A nanobody against translation initiation factor IF-1

The surface this nanobody covers on translation initiation factor IF-1, from a Limisphaerales bacterium, is made of strands and loops where lysines and arginines mingle with aromatic and aliphatic side chains. All structures here are computed, and the effect of each edit is inferred from a predicted interface rather than measured.

Target sequence: MSPASKIMLEGTVVETLPNGTCLVELSNGHRLIGWWPKRVVRVDLKPGDRVQVEVKFFDLSHGKLIRKVE

Starting nanobody: QVQLVESGGGLAKPGGSLRLSCVATGTDFDDDYVGWYRQAPGKDRELVAEISLFGGTDYADSVKGRFTISRDDAKNAVYLQMSDLKSEDTAVYYCNIDVLVTRGGDYRPADYWGQGTRVTVSS

Computed backbone of the complex, before any changes:
């Protein structure tokens, strides 16, 4: 099942945050807080890195980080 | 391995209340978004309520003001408090989580569902 409640997007890391999250900018200029699930081995991110995020439509302020993109 | 177990369904009269529970093993509900869905006979599965790990909730219009989703992180459980039940609420209710799993070193999203708990509302 692919619920219409979520979408996979690509964005750019703008800034890393002290708690291990980051500010991510999508292609349309929208910014959200990217976060790593506890199950994922964290990847160090820096400004300019590209990431894949999963976004739930009811919470556009956050995105689940999936991976760093080359 | 992720497992979800729903409970709390049963028979209710119109205007009554039920509280559904979903307990997870193999993942943490506080690390992801969790949803309650339902499927009535002959209908597609529909979203009922969602809860964010960041504190937000959302509801289908048909249940807004009557149902409340909540989470108890200490019990790794998510609840659906159903009040003012109506016959159209009769369905099998499922909890759902979308988690990242690894296969061969890559992380991929995977949806997990419980077996469901049946709610019947009738006079």
């Amino acid at each position: 099942m692919s619920p219409a409640s979520k979408i996979m997007l690509e964005g750019t890391v703008v800034e890393t945050l002290p708690n291990g999250t980051c500010l991510v900018e999508l292609s349309n200029g929208h910014r959200l807080i990217g976060w790593w699930p506890k199950r994922v081995v964290r990847v160090d991110l820096k400004p300019g890195d590209r990431v894949q995020v999963e976004v739930k439509f009811f919470d556009l302020s956050h995105g689940k980080l999936i991976r760093k993109v080359e | 391995q992720v497992q979800l177990v729903e409970s709390g369904g049963g028979l209710a009269k119109p205007g009554g209340s039920l509280r559904l529970s979903c307990v997870a093993t193999g993942t943490d509900f506080d690390d992801d978004y969790v949803g309650w869905y339902r499927q009535a006979p002959g209908k597609d599965r529909e979203l009922v309520a969602e809860i964010s790990l960041f504190g937000g909730t959302d509801y289908a219009d048909s249940v807004k003001g009557r149902f409340t989703i909540s989470r108890d992180d200490a019990k790794n459980a998510v609840y659906l408090q159903m009040s003012d039940l109506k016959s159209e609420d009769t369905a099998v209710y499922y909890c759902n989580i979308d988690v990242l799993v690894t296969r061969g070193g890559d992380y991929r999203p995977a949806d997990y569902w419980g077996q469901g708990t049946r709610v019947t509302v009738s006079s």

Numbering is sequential along each chain, not an antibody scheme. Target residues are always marked as such; all others belong to the nanobody. Each mutant is compared with the parent sequence, the best design up to that point.

1. Is this binder improved by G56I + D58V + D98W? Result: It appears not; predicted binding worsens. In CDR2, Ile56 packs on target Phe58 and Asp59, while Val58 keeps touching target Phe58. In CDR3, Trp98 hydrogen-bonds to target Glu54 but gives up the salt bridge to target Lys6. Ser52 also loses its hydrogen bond to target Asp59. The added packing may not repay these polar losses.

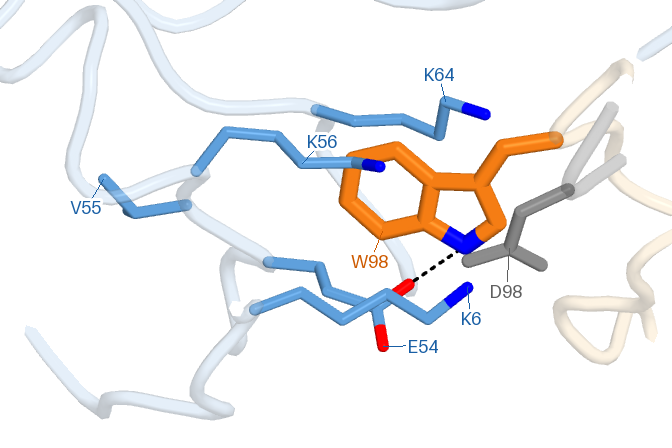
D98W near target Lys6, Glu54, Lys56 and Lys64, with the old side chain gray, the new one orange and target residues blue. In every panel, a dashed line is a polar contact in that particular model; a bond that most other predictions lack is treated as absent in the text.

2. Can I order D28E + D31S + Y33F without worrying about losing binding? Result: No, predicted binding drops sharply. No reliable pose emerges, so only the old CDR1 contacts can guide us. Asp28 pairs with target Lys38, Asp31 hydrogen-bonds to that lysine's backbone, and Tyr33 hydrogen-bonds to target Asp59. Phenylalanine lacks the hydroxyl, and serine is shorter and uncharged; either could matter.

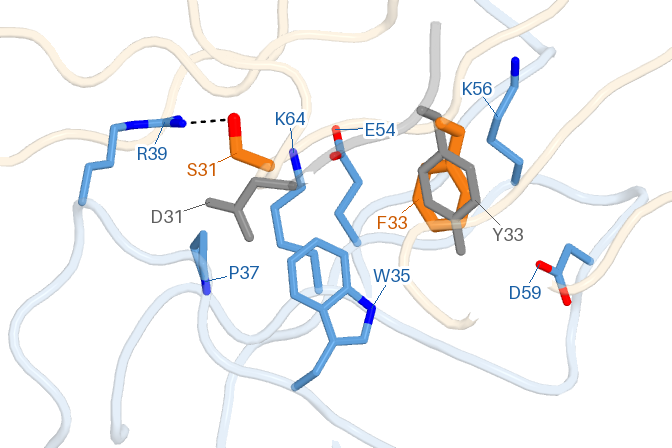
Y33F and D31S among target Trp35, Pro37, Lys56 and Asp59.

3. How does D28K + D31Q + L53Y compare with the parent sequence? Result: It probably underperforms by a wide margin. The complex cannot be modelled with confidence. Two acids beside target Lys38 disappear, one becoming a potentially repulsive lysine, while a bulkier ring replaces CDR2's Leu53 against target Trp35.

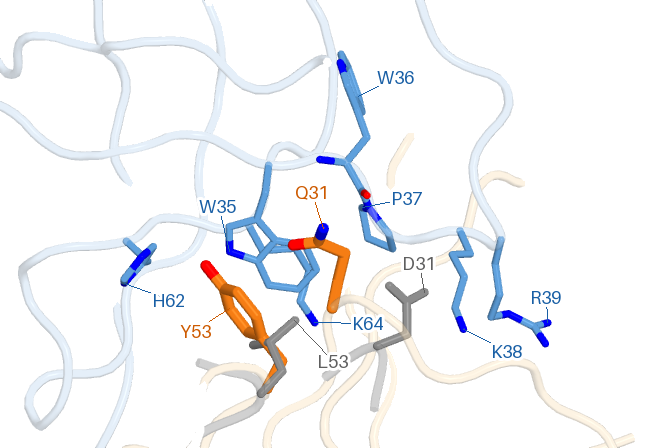
D31Q and L53Y laid onto the earlier design's pose, near target Trp35, Pro37 and Lys38.

4. What change in affinity results from G105R? Result: Predicted affinity holds steady. Neither glycine nor arginine makes a lasting target contact from this CDR3 position. Tyr107 loses a backbone hydrogen bond to target Arg67, at no evident cost.

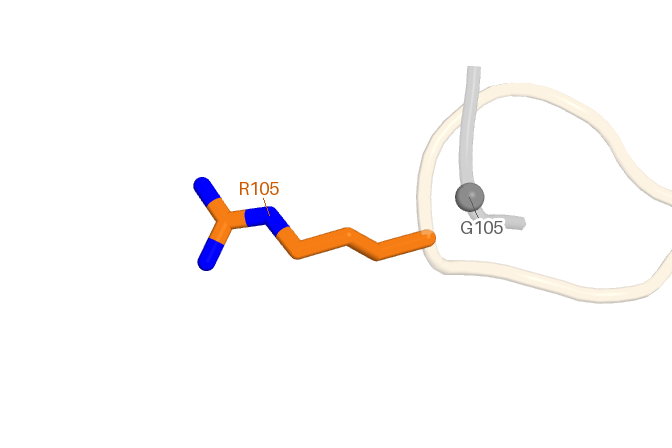
G105R, with no target residue close enough to draw.

5. How should D28E rank against the parent sequence? Result: About level in predicted binding. The longer acid keeps the salt bridge to target Lys38. This suggests that mutant 2 suffers mainly from its edits at 31 or 33.

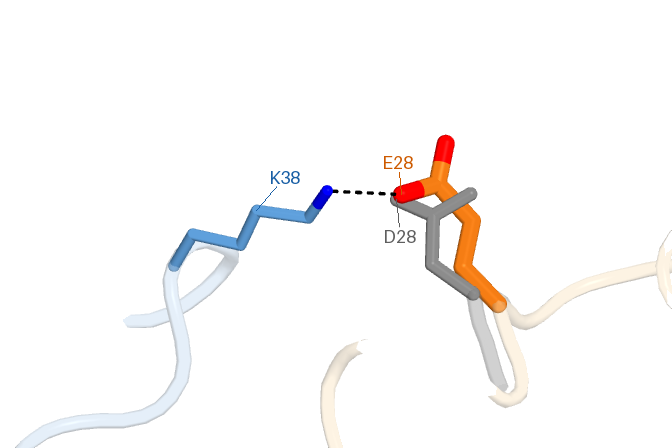
D28E beside target Lys38.

6. Is the binder improved by D98E + T102I + Y107N? Result: It appears so, and this becomes the parent sequence. Glu98 bridges target Lys6 and Lys64, where aspartate pairs only with the first. Ile102 packs on target Val40 and Val41, a hydrophobic contact threonine does not make. Asn107 keeps a hydrogen bond to the backbone of target Val41 and trades the one at target Arg39 for one at target Ile66. Asp106 gains a salt bridge to target Arg67. Any of these CDR3 changes could contribute.

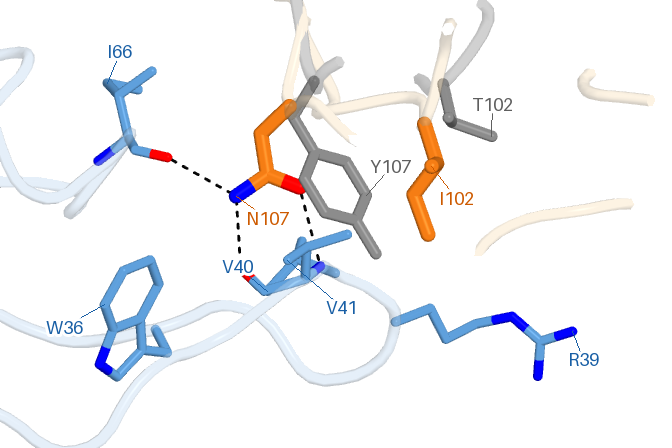
Y107N and T102I near target Val40, Val41 and Ile66.

7. Can I order R103V + G105R + A110V without risking binding? Result: Yes, binding is predicted to improve, and all three edits join the parent sequence. None of these CDR3 positions does more than graze the target, before or after. Asp32 gains packing on target Lys64 while Glu98 loses a backbone hydrogen bond to it, so the contacts do not explain the gain.

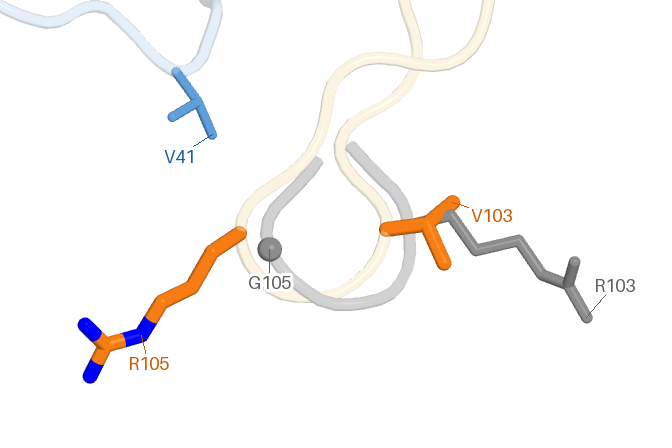
G105R and R103V, with target Val41.

8. How does D32N + E98D + N107Y fare against the parent sequence? Result: It probably underperforms. Asn32 reduces a salt bridge with target Lys64 to a hydrogen bond, although Asp98 still pairs with target Lys6 and Lys64. Tyr107 loses the hydrogen bonds to target Ile66 and Arg67, and the contacts of Ile102 and Asp106 vanish too. The large ring may hold this loop away from the target.

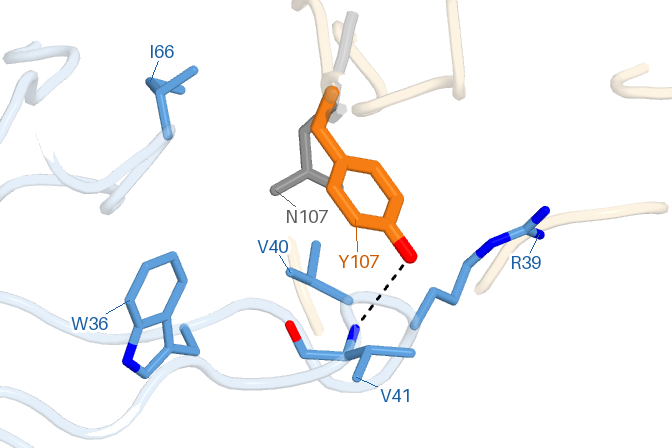
N107Y near target Val40, Val41 and Ile66.

9. What happens to affinity with D28S + S52T + N107Q? Result: Predicted affinity falls steeply. Position 28 is marginal in both models. Thr52 still touches target Phe58 but loses serine's hydrogen bond to target Asp59, and Tyr33 slips off both residues. Gln107 packs on target Val40 without any of asparagine's hydrogen bonds. Slightly larger side chains may thus disturb two separate patches.

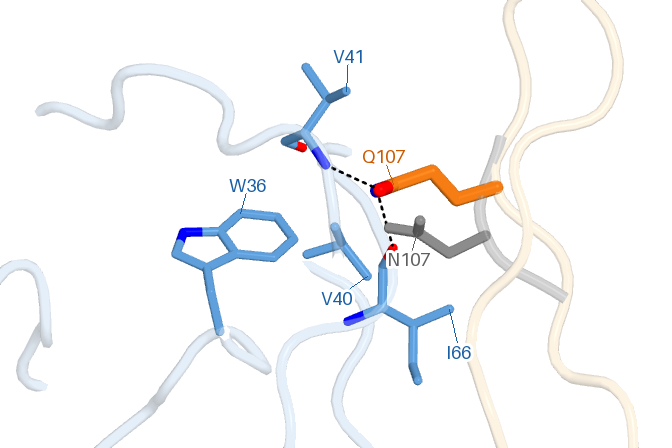
N107Q near target Val40, Val41 and Ile66.

10. Where should F29V rank against the parent sequence? Result: Above it in predicted binding, so Val29 is carried forward. Neither side chain makes steady target contact, leaving the gain unexplained. A smaller residue might help the surrounding CDR1 acids settle into place.

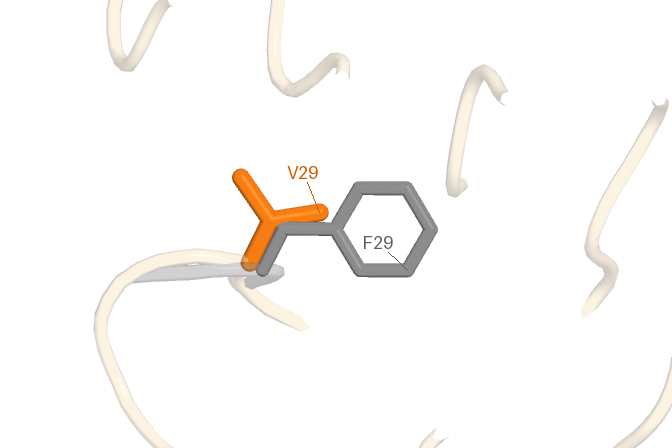
F29V, with no target residue within drawing range.

11. Does S52N improve the binder? Result: It appears not; modelled binding worsens. Asparagine makes a hydrogen bond to target Asp59, but both position 52 and Tyr33 lose their packing on target Phe58. Tyr33 also leaves that ring in the Thr52 mutant, suggesting there is little room beyond serine.

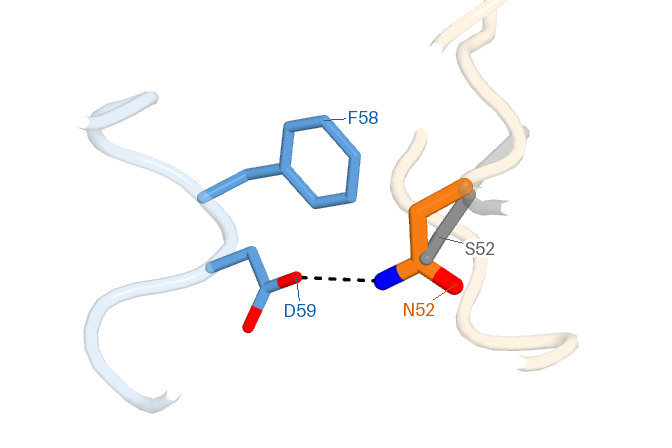
S52N beside target Phe58 and Asp59.

12. Is Y33R + N107D + P109Y safe to order? Result: No, a large loss of binding is predicted. The model finds no dependable placement. Arg33 would put positive charge by target Lys56, and Asp107 lacks the amide that can donate hydrogen bonds to the target backbone. Tyr109 adds bulk where proline only brushes target Met8, Glu54 and Ile66.

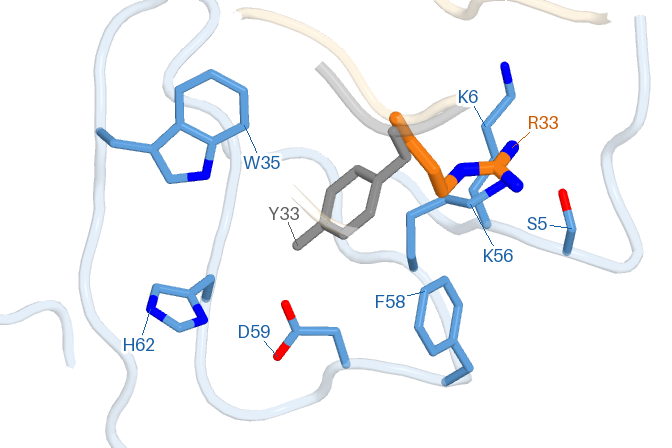
Y33R laid onto the earlier design's pose, near target Lys56, Phe58 and Asp59.

13. How does D31E + F54Y + D58H compare with the parent sequence? Result: It probably underperforms. Glu31 forms a salt bridge with target Lys38 but loses the hydrogen bond to its backbone and the packing on target Pro37; Asp30 loses its own bridge to that lysine. Tyr54 keeps target His62 but leaves target Trp35, while His58 still touches target Phe58. The new ion pair seems only to replace an old one as packing is lost.

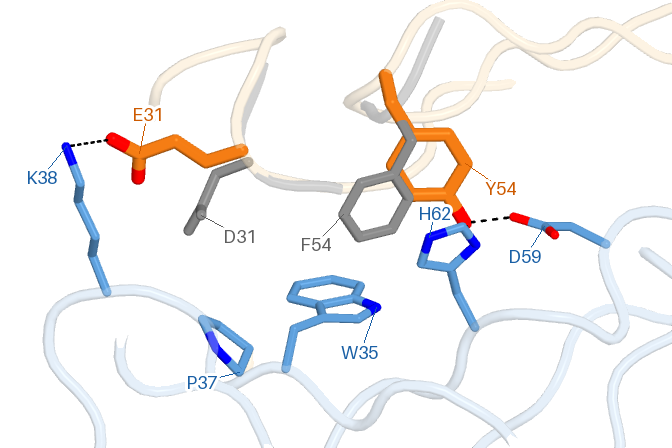
F54Y and D31E near target Trp35, Pro37, Lys38 and His62.

14. How does affinity respond to R108D? Result: Predicted affinity is about unchanged. Neither residue engages the target from this CDR3 position. Even against a basic surface, an added acid apparently needs a partner within reach.

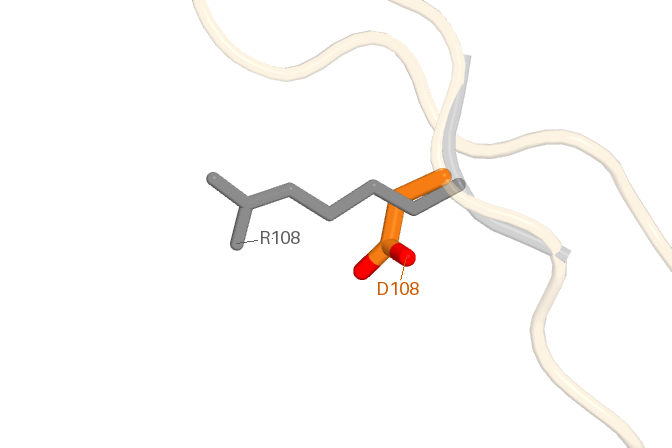
R108D, with no target residue near enough to show.

15. How should Y33G + L100V + D106A be ranked? Result: Far below the parent sequence in predicted binding. No pose is trustworthy. Glycine removes the ring lying on target Lys56, Phe58 and Asp59. Valine shortens the side chain nestled among target Pro37, Val40, Lys64 and Ile66, and alanine cannot pair with target Arg67. Their separate costs are unknown.

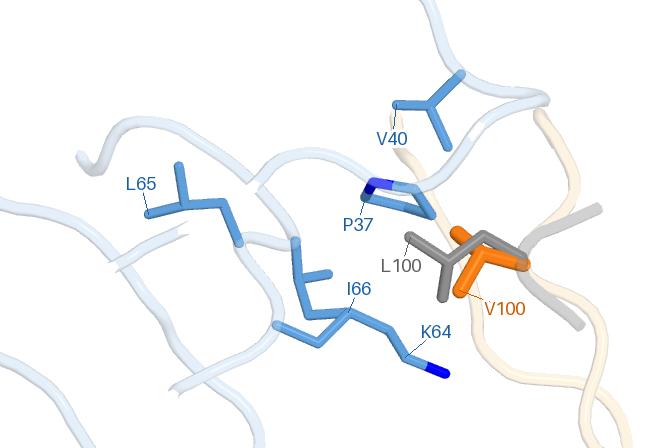
L100V among target Pro37, Val40, Lys64 and Ile66.

16. Is the binder improved by L53M + F54T + E98I? Result: It appears not; predicted binding is much worse. The docking is too uncertain to show new contacts. In the parent sequence, Leu53 and Phe54 cover target Trp35, and Glu98 pairs with target Lys6 and Lys64. Threonine offers less packing surface and isoleucine no charge, so both patches may suffer.

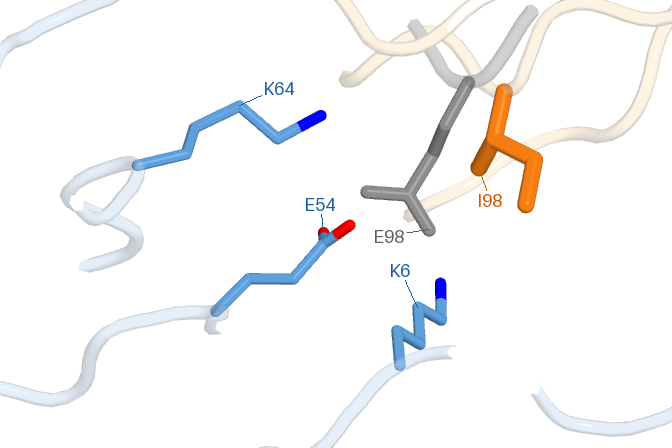
E98I near target Lys6, Glu54 and Lys64.

17. Can I order Y33K and expect to keep binding? Result: No, binding likely drops steeply. This edit alone leaves the complex without a convincing pose. Lysine could in principle pair with target Asp59, but it lacks tyrosine's flat face for target Phe58 and sits near target Lys56. Since the earlier mutant with Phe33 also fares badly, the hydroxyl may matter along with the ring.

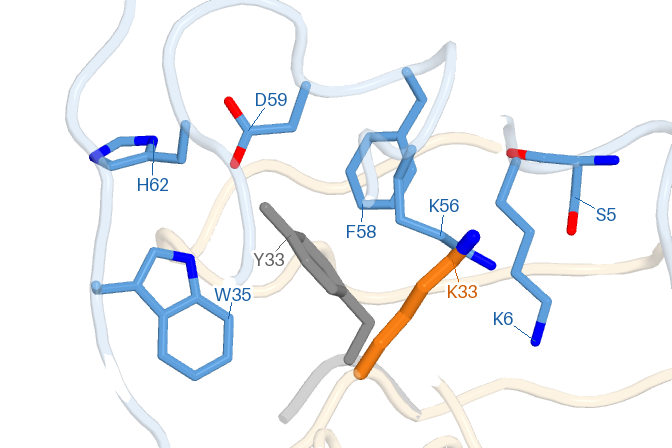
Y33K laid onto the earlier design's pose, near target Lys56, Phe58 and Asp59.

18. How does L100F fare against the parent sequence? Result: It probably underperforms. Phenylalanine touches the same target residues as leucine: Pro37, Val40, Lys64 and Ile66. However, Asp31 exchanges its packing on target Pro37 and its hydrogen bond to the backbone of target Lys38 for a salt bridge with that lysine. Asp32 loses packing on target Lys64. The ring plausibly crowds CDR1.

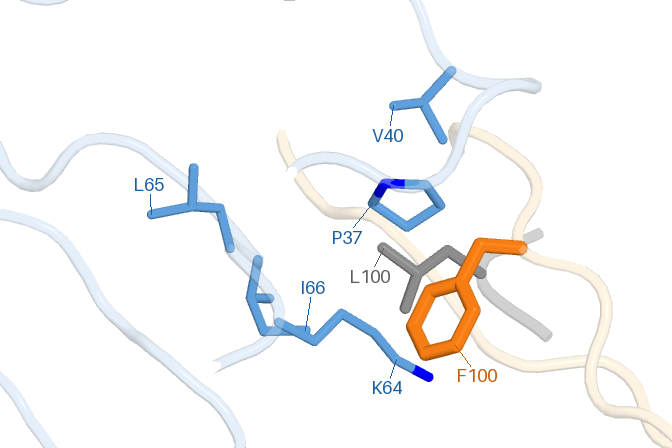
L100F among target Pro37, Val40, Lys64 and Ile66.

19. What does Y33K + E50I + D106T do to affinity? Result: Predicted affinity falls sharply. No credible pose is found. Ile50 in CDR2 and Thr106 cannot make the salt bridges to target Lys56 and Arg67, but Y33K alone already causes a loss this severe, so their effects are hidden.

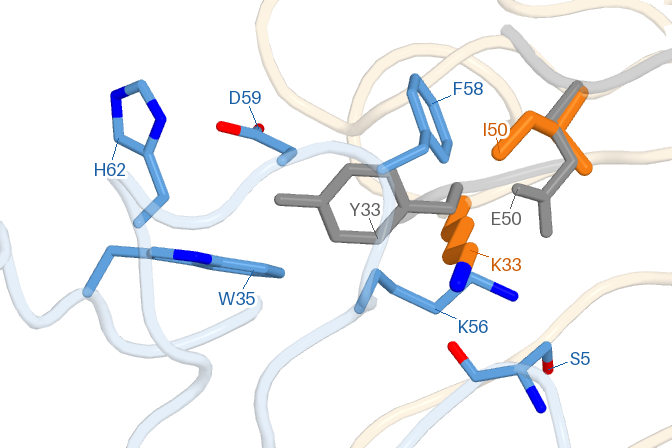
Y33K and E50I laid onto the earlier design's pose, near target Lys56, Phe58 and Asp59.

The best design overall is mutant 10, carrying F29V + D98E + T102I + R103V + G105R + Y107N + A110V. Its interface is confidently modelled, and its predicted binding is far better than that of the starting nanobody.

Final sequence: QVQLVESGGGLAKPGGSLRLSCVATGTDVDDDYVGWYRQAPGKDRELVAEISLFGGTDYADSVKGRFTISRDDAKNAVYLQMSDLKSEDTAVYYCNIEVLVIVGRDNRPVDYWGQGTRVTVSS

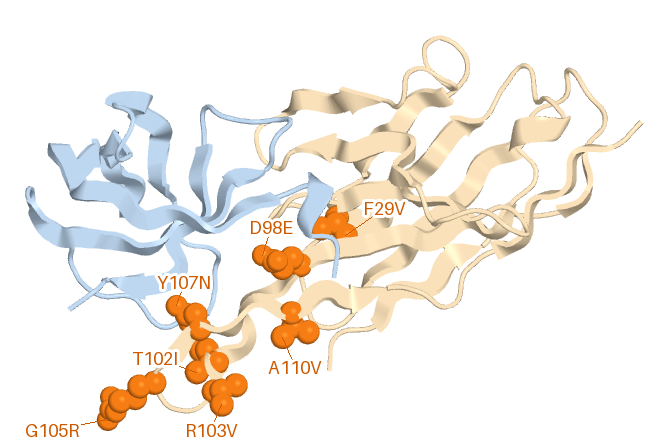
The final complex, with the target pale blue, the binder pale orange and side chains that differ from the start as orange spheres.

What does this target want from a binder? The predictions favor closely fitted packing surrounded by acids. Single edits support Tyr33 on target Lys56, Phe58 and Asp59, a small serine beside it at 52, and leucine rather than a ring at 100. Evidence from combined edits favors hydrophobic Leu53 and Phe54 on target Trp35, Ile102 on target Val40 and Val41, and a short amide at 107 reaching the target backbone. Val29 helps without touching the target.

The favored design places acids at 28, 30 and 31 by target Lys38, at 32, 98 and 111 by target Lys64 or Lys6, at 50 by target Lys56, and at 106 by target Arg67. Position 28 accepts either acid, and 105 and 108 tolerate a change of charge. The predictions argue against replacing Tyr33, enlarging 52, 100 or 107, stripping paired acids, or buying a new polar contact at the expense of existing packing.